Engineer: The target is an HPt domain-containing protein from Nereida: MIDWAQVRALQSDVGDEIFDEVVKIFDIETRGLIGALEGSTTDAERSKIAHGIRGSAVNFGMSDVVEAAKQIEQQPENVAHVATLRQAYDSTIDVFLTNLGAKRLNQEFG

The starting binder is this nanobody: QVQLVESGGGLVQPGRSLRLSCAASGYDIEFKPMAWYRQAPGKQRELVASITWKDKQGYADSVKGRFTISRDNGKNTVYLQMNSLKPEDTAVYYCNVVGEPYWGQGTQVTVSS

Here is the predicted structure of the unmutated complex.
């Protein structure tokens, strides 16, 4: 689930040209952090990393990613939640990028 | 609460160096992507440099080889080392947690003979 009103608010704040770069940086960072979660060995580390991912995902309107990261924060000892977050992110980022491209094309016809 | 304070700007001659600092408070920058942006009067804001949580760096083509972004999580601070400054680097420089809507007042860099 993507809150496109939140996404448009973020896009307006950073500017259209910068927004594409911001999305790329977010994607690189989030994939790296999920990888760090998958290799993590302590509850404290998992909770901290998940907290960072949740904060960023809120700004990008990614409610399923927010919820999956929240599960890790609440139960960092349950490493199965990391797989849940990976699946939520992979699904959500594909939808996000596909729909972002379509919305950009519609805006550019103005 | 969340504040990002840029400093280190100034008036310098072409070819000189400056080091910008971005001190974060009320917010831990560990596990967050950080970036420096700049905006000259009458121009669009542009991304200058970025750094991921694992210190992977990115640069605009116009500054590659001259500028270096770094971070010190212990000081909750991000830096931009700017070498070989040119008049076209003149702008207000801002730091930001990538994807977050918080912008400080920035720090002015002016490169003029």
């Amino acid at each position: 689930m993507i809150d496109w009103a939140q996404v448009r608010a973020l896009q307006s704040d950073v500017g259209d040209e910068i927004f594409d770069e911001v999305v790329k940086i977010f994607d690189i960072e989030t994939r790296g952090l999920i990888g760090a979660l998958e290799g993590s060995t302590t509850d404290a580390e998992r909770s901290k990393i998940a907290h960072g991912i949740r904060g960023s995902a809120v700004n990008f309107g990614m409610s399923d990613v927010v919820e999956a990261a929240k599960q890790i924060e609440q139960q960092p000892e349950n490493v199965a939640h990391v797989a849940t977050l990976r699946q939520a992110y992979d699904s959500t980022i594909d939808v996000f990028l596909t729909n972002l491209g379509a919305k950009r094309l519609n805006q550019e016809f103005g | 609460q969340v504040q990002l304070v840029e400093s280190g700007g100034g008036l310098v001659q072409p070819g000189r160096s400056l080091r910008l600092s971005c001190a974060a408070s009320g917010y831990d920058i560990e596990f967050k992507p950080m970036a420096w942006y700049r905006q000259a009067p009458g121009k669009q804001r542009e991304l200058v440099a970025s750094i991921t949580w694992k210190d992977k760096q990115g640069y605009a083509d116009s500054v590659k080889g001259r500028f270096t972004i770094s971070r010190d999580n212990g000081k909750n601070t991000v830096y931009l080392q700017m070498n070989s400054l040119k008049p076209e680097d003149t702008a207000v420089y801002y730091c930001n947690v990538v994807g977050e809507p918080y912008w400080g007042q920035g720090t002015q860099v002016t490169v003029s003979s």

Where do they meet?

Analyst: On a helical surface of the target. In the binder's CDR1, Glu30 pairs with target Lys48, and Phe31 lies against target Leu33, Lys48 and Ile49. CDR2's Trp53 covers target Glu29, Gly32, Leu33 and Ala36, while the framework reaches target Asp13, Ile18 and Glu21. Numbering is sequential along each chain, not an antibody scheme. All structures and outcomes here are computed, not measured.

Engineer: Does the nanobody bind better with Ser50→Gln, Val98→Trp and Pro101→His?

Analyst: No, it is predicted to be far worse, with no reliable placement. CDR2's Ser50 rests against target Ile25, and CDR3's Val98 against target Val22 and Ile25. Larger residues may crowd this patch, though no single mutation can be blamed.

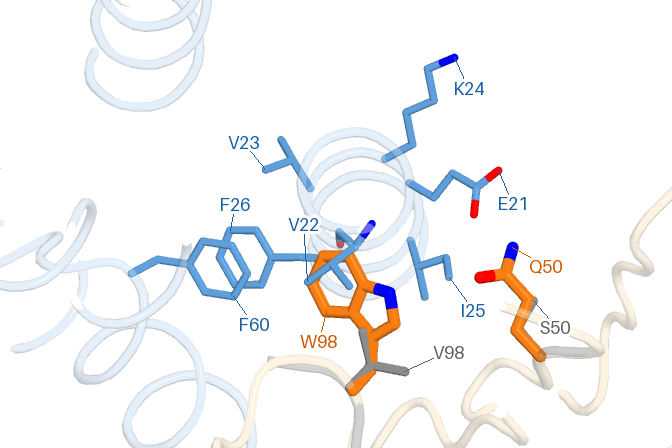
Val98→Trp and Ser50→Gln overlaid on the earlier pose near target Val22 and Ile25, with old side chains gray, new ones orange and target residues blue. Here and below, any dashes link polar atoms that lie close in one sampled model; the text counts only contacts that most of the models share.

Engineer: Suppose Pro33→Thr, Ser50→Gly and Thr52→Ile were introduced. What would happen?

Analyst: Binding would probably weaken greatly, and no dependable pose emerges. The original residues face target Ile25, Ile28 and Glu29, but their contacts don't reveal which change hurts.

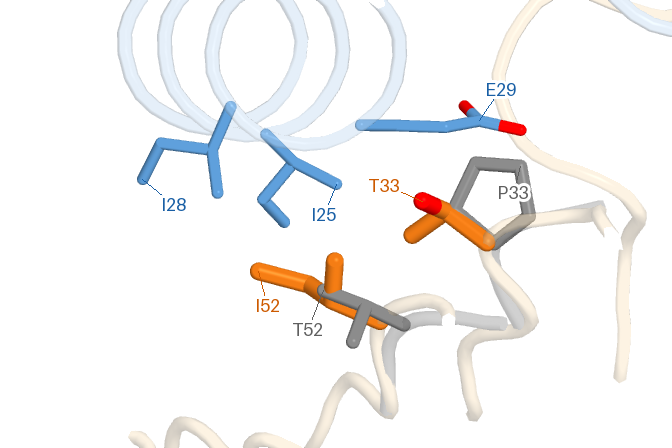
Pro33→Thr and Thr52→Ile beside target Ile25, Ile28 and Glu29.

Engineer: Tag the Lys32→Arg, Thr52→Leu mutant: better, worse or tie.

Analyst: Better, by prediction, so it becomes the reference, the design that further mutations build on. Thr52 only grazes the target, whereas leucine lies against target Ile25, Ile28 and Glu29, plausibly burying more nonpolar surface. Arg32 loses lysine's hydrogen bonds to target Gly52 and Ser56, but covers Gly55 as well as Gly52. Either mutation could be responsible.

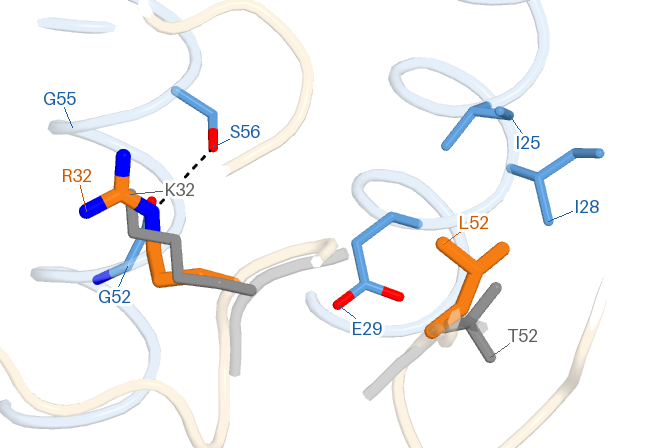
Lys32→Arg and Thr52→Leu with target Ile25, Ile28, Gly52 and Gly55.

Engineer: How do Phe31→Tyr and Lys56→Arg affect the bound state?

Analyst: It is essentially unaltered in the model, so neither is kept. Either ring meets target Leu33, Lys48 and Ile49, and binder position 56 still only skims target Ile28.

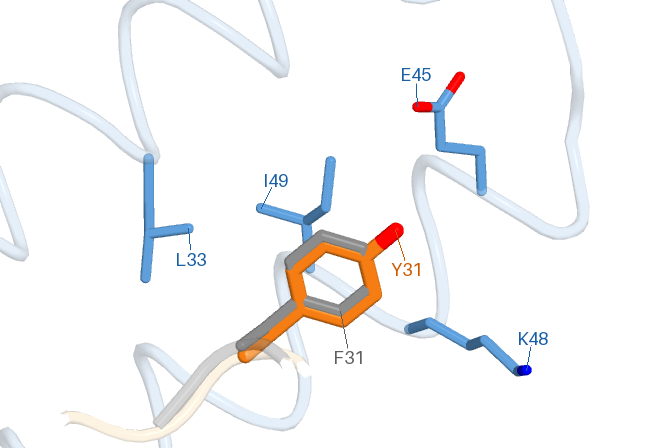
Phe31→Tyr among target Leu33, Lys48 and Ile49.

Engineer: Is binding better with Pro33→Ala?

Analyst: Yes, it is predicted to be better, and this is the new reference. Alanine keeps CDR1 against target Glu29 and adds a backbone hydrogen bond to it. Proline has no amide hydrogen to donate, which likely explains the gain.

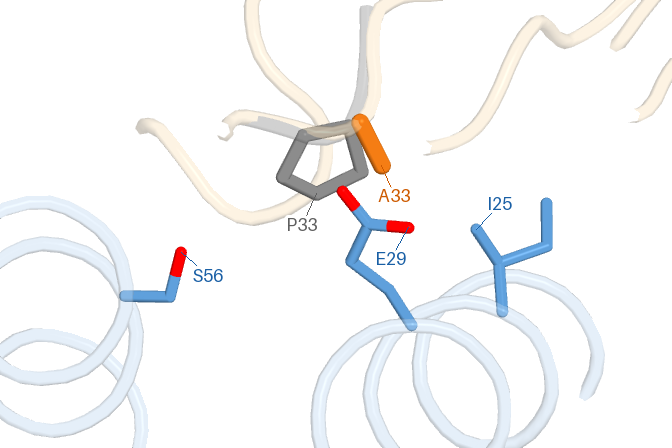
Pro33→Ala near target Ile25, Glu29 and Ser56.

Engineer: Suppose we introduce Tyr102→Ser.

Analyst: Probably little change at all, and the reference stands. Large or small, this CDR3 residue hardly reaches target Asp13.

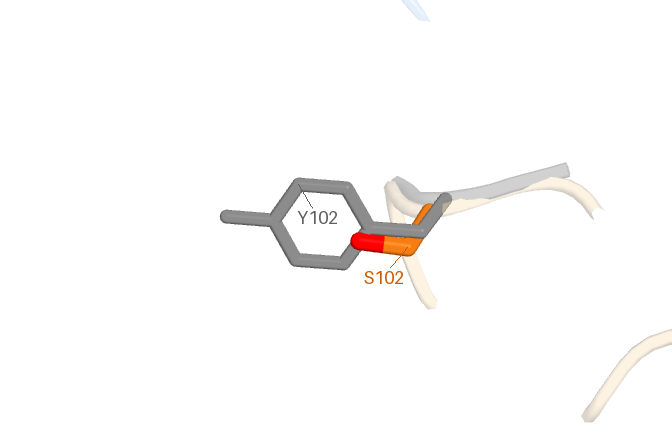
Tyr102→Ser, with no target residue close enough to draw.

Engineer: Better, worse or tie for Leu52→Gln with Gly99→Arg?

Analyst: Far worse, by prediction, with no credible pose. In the reference, CDR3's Gly99 hydrogen-bonds through its backbone to target Asn59. Arginine may not fit there, and polar glutamine may suit target Ile25 and Ile28 less than leucine does.

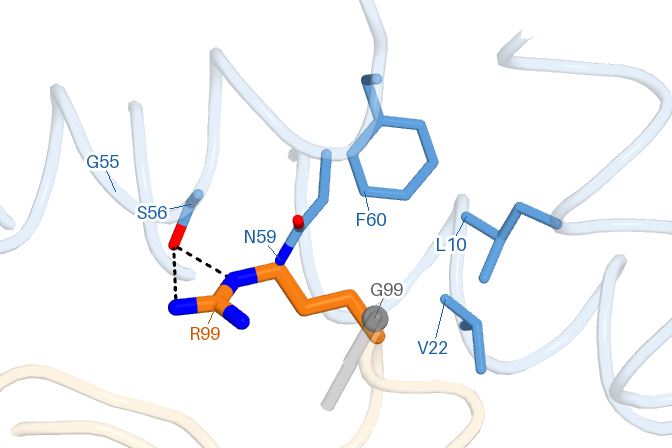
Gly99→Arg near target Ser56, Asn59 and Phe60.

Engineer: What is the impact of Ser50→Asp and Tyr102→His on the bound state?

Analyst: Its computed stability is about the same, so neither is retained. Asp50 settles against target Ile25 while binder Leu47 and Leu52 let go of it, perhaps an even trade. His102 makes no lasting contact.

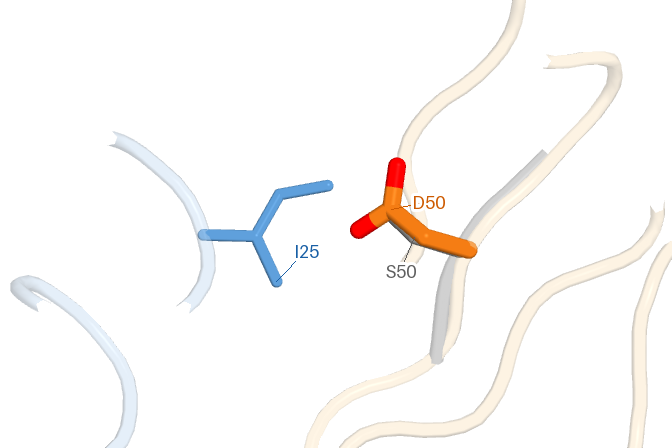
Ser50→Asp beside target Ile25.

Engineer: Does it bind better with Glu30→Arg, Arg32→Lys and Ala33→Asp?

Analyst: No, the prediction is far worse, and the binder's placement is uncertain. Aspartate would put negative charge beside target Glu29, and Arg30 positive charge near target Lys48. Repulsion is plausible, but can't be separated from replacing Arg32 over target Gly52 and Gly55.

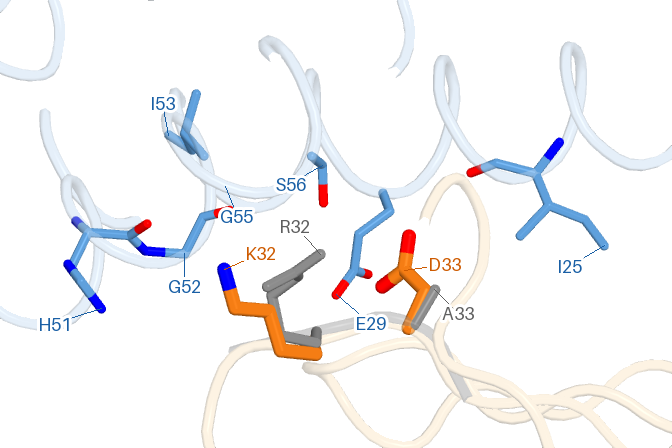
Arg32→Lys and Ala33→Asp overlaid on the earlier pose near target Glu29, Gly52 and Ser56.

Engineer: What would happen with Ala33→Leu alone?

Analyst: Binding is expected to weaken sharply. The pose changes: residue 33 leaves target Glu29, meeting target Leu10 and hydrogen-bonding to Asn59 instead. Leucine seems too bulky for alanine's place.

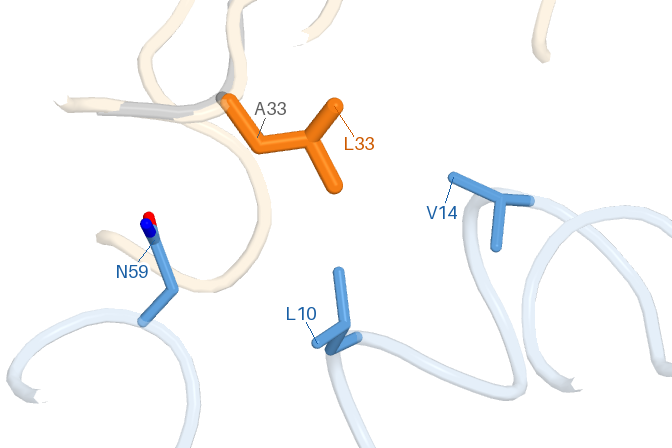
Ala33→Leu with the old binder overlaid on the new pose, near target Leu10, Val14 and Asn59.

Engineer: How would you tag Leu52→Arg with Trp53→Phe?

Analyst: A predicted tie, leaving the reference unchanged. Phenylalanine preserves the backbone hydrogen bond to target Glu29 and the packing against Gly32, Leu33 and Ala36, so a smaller ring appears sufficient. Arg52 loses target Glu29 but retains Ile25 and Ile28, presumably through its aliphatic stem.

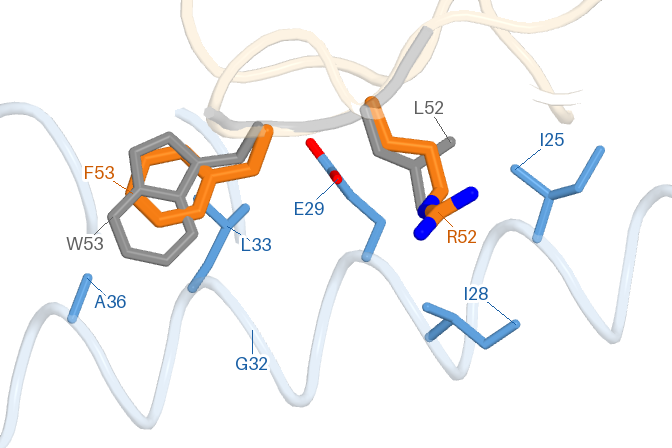
Trp53→Phe and Leu52→Arg along target Ile25, Ile28, Leu33 and Ala36.

Engineer: How would you characterise the bound state with Gly99→Met and Glu100→Tyr?

Analyst: Strongly destabilised in the model. Methionine reaches target Val22 and Phe60, but Glu100's hydrogen bond to target Asn59 disappears, as does framework packing against target Val14 and Ile25. Those losses may outweigh the gain.

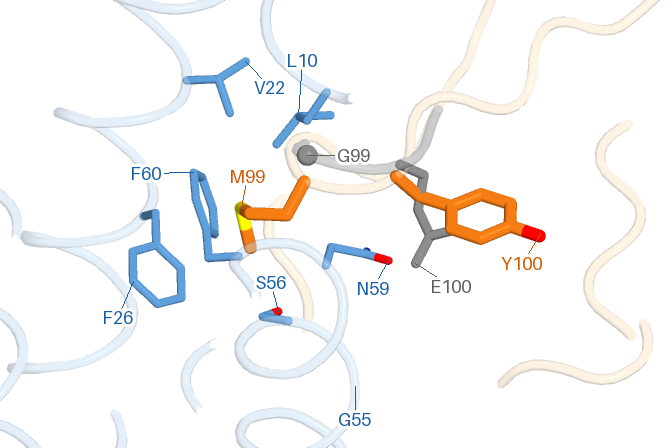
Gly99→Met and Glu100→Tyr near target Val22, Asn59 and Phe60.

Engineer: Do Leu52→Arg, Gly99→Tyr and Glu100→Ser improve binding?

Analyst: No, predicted binding is much worse. Tyr99 meets target Phe60, but Ser100 drops the bond to target Asn59, Arg52 misses target Ile28, and binder Arg32 leaves target Gly52. Since Arg52 appears in an earlier tie, suspicion falls on CDR3.

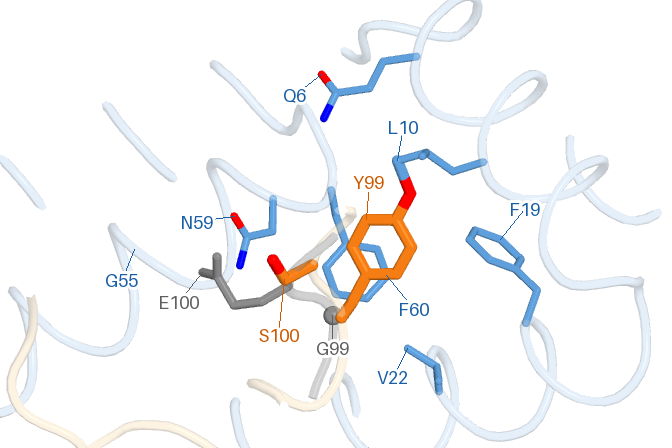
Gly99→Tyr and Glu100→Ser near target Leu10, Asn59 and Phe60.

Engineer: Suppose Glu30→Trp and Gly99→Asn were introduced.

Analyst: Binding would probably weaken a great deal. Neither residue at position 30 holds a steady contact here. Asn99 adds contacts with target Ser56 and Phe60, yet binder Arg32 loses target Gly55 and binder Leu47 loses target Ile25. A side chain at 99 may shift how the binder sits.

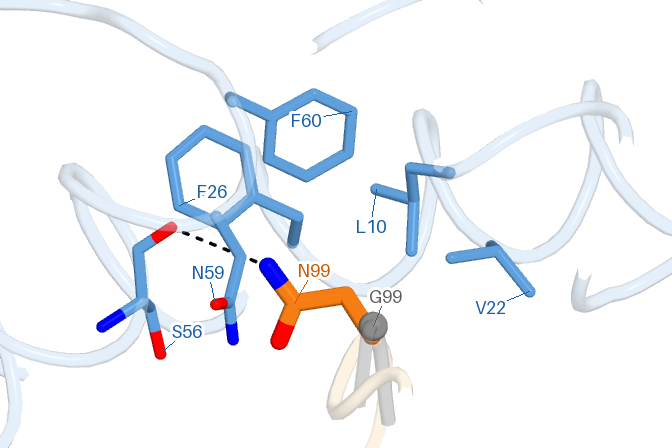
Gly99→Asn among target Ser56, Asn59 and Phe60.

Engineer: Tag Arg32→Ser, Lys56→Met and Tyr102→Trp together.

Analyst: Worse, by a large computed margin. Serine gives up arginine's packing against target Gly52 and Gly55 and its hydrogen bond, in this reference, to Ser56. That is the likeliest cause, as binder positions 56 and 102 scarcely engage the target.

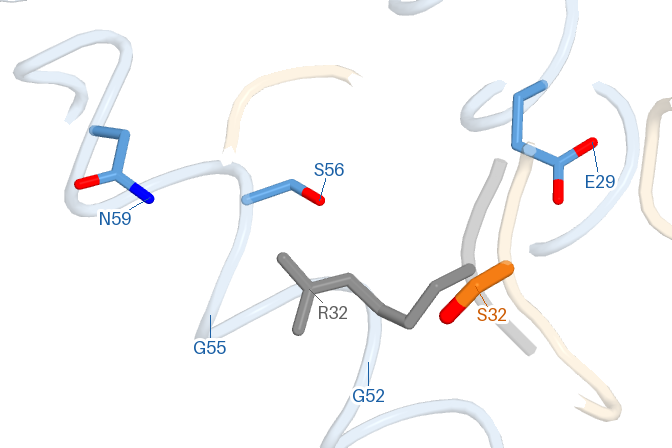
Arg32→Ser near target Glu29, Gly52, Gly55 and Ser56.

Engineer: What do Trp53→Phe, Asp55→Gly and Pro101→Met do to the bound state?

Analyst: They are predicted to stabilise it, and all three enter the reference. Where Pro101 meets only target Asp13, methionine also reaches Ala9 and Leu10, nonpolar partners suited to its flexible chain. Phe53 adds packing against target Glu29, while binder position 55 stays out of steady contact. Methionine is an attractive explanation, but no mutant isolates it.

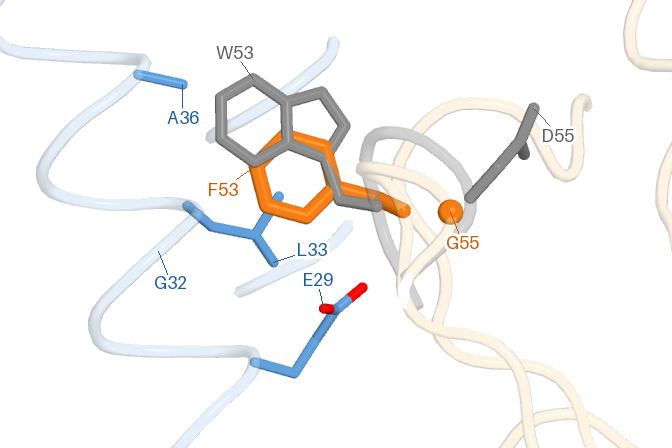
Trp53→Phe and Asp55→Gly with target Glu29, Gly32, Leu33 and Ala36.

Engineer: Is binding better with Phe31→Val and Gly99→Trp?

Analyst: No, it is modelled as far worse. Valine keeps phenylalanine's partners, and tryptophan spreads across target residues including Leu10, Phe26 and Phe60. However, binder Arg32 loses its hydrogen bond to target Gly52, and framework Gln44 and Arg45 lose packing against target Glu17 and Ile18. The big ring may wedge the surfaces apart.

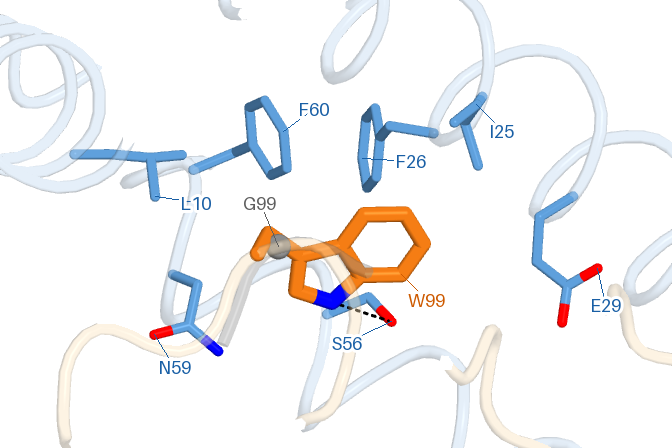
Gly99→Trp among target Leu10, Phe26, Ser56 and Phe60.

Engineer: What would happen with Asp28→Glu?

Analyst: Little change is expected, so aspartate stays. Either acid at this CDR1 position forms a salt bridge with target Lys48.

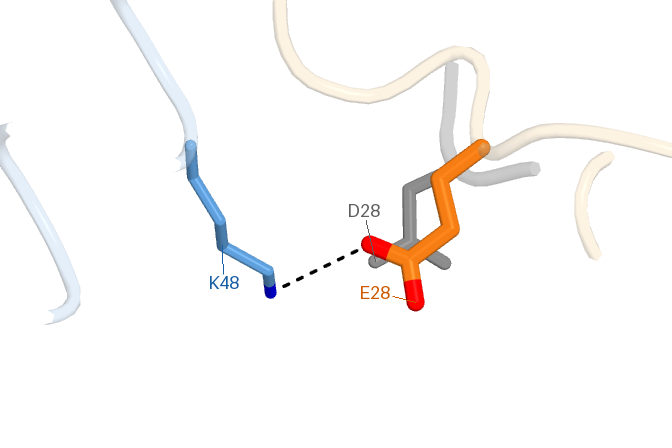
Asp28→Glu beside target Lys48.

Engineer: Better, worse or tie for Asp28→Val, Phe31→Val and Phe53→Tyr?

Analyst: Worse, by prediction. Val28 cannot form the salt bridge, Val31 loses target Leu33 and Ile49, and Tyr53 keeps its backbone bond but rests only against target Leu33. Any of these could contribute.

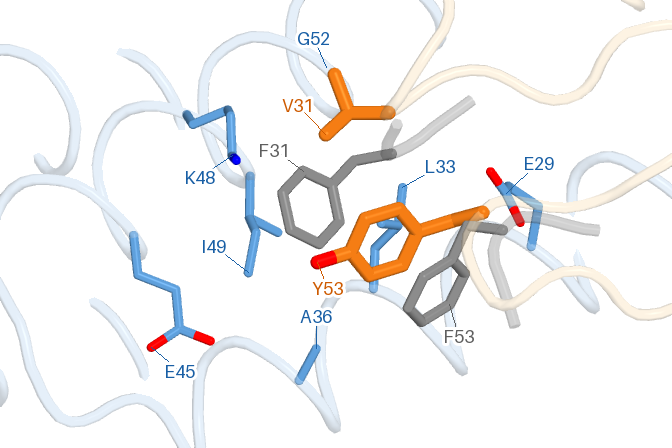
Phe53→Tyr and Phe31→Val near target Leu33, Ala36, Lys48 and Ile49.

Engineer: Which design is best overall?

Analyst: The one carrying Lys32→Arg, Pro33→Ala, Thr52→Leu, Trp53→Phe, Asp55→Gly and Pro101→Met. It is predicted to bind far better than the start, with a confidently modelled interface: QVQLVESGGGLVQPGRSLRLSCAASGYDIEFRAMAWYRQAPGKQRELVASILFKGKQGYADSVKGRFTISRDNGKNTVYLQMNSLKPEDTAVYYCNVVGEMYWGQGTQVTVSS

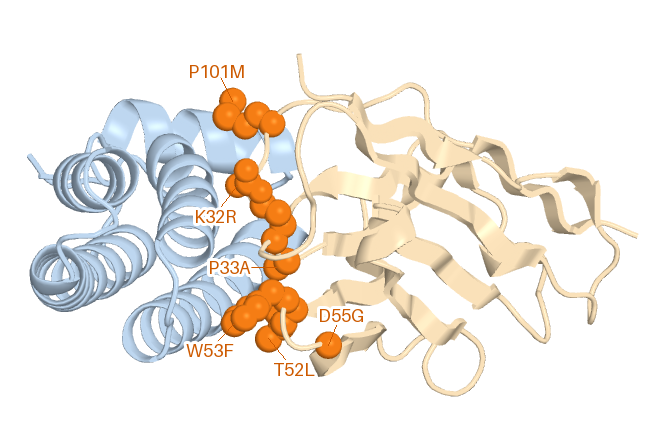
The final complex, with the target pale blue, the binder pale orange and side chains that differ from the start as orange spheres.

Engineer: What does this target want from a binder?

Analyst: In CDR1, the predictions favor acids at 28 and 30 near target Lys48, an aromatic ring at 31, and arginine at 32 over target Gly52. Position 33 does best as alanine, small and able to offer its backbone to target Glu29. In CDR2 they favor leucine or a similarly long aliphatic stem at 52, and phenylalanine or tryptophan at 53 against target Leu33 and Ala36. In CDR3 they favor keeping Val98 on target Ile25 and Gly99 and Glu100 bonded to target Asn59, with methionine at 101 reaching target Ala9 and Leu10. Binder positions 56 and 102 seem to matter little.

They disfavor bulk at 33, and probably negative charge there or a short residue at 32. Every mutant replacing Gly99 fares far worse, although each carries other mutations too. Extra contacts there seem a poor trade for those that binder Arg32 and the framework make elsewhere.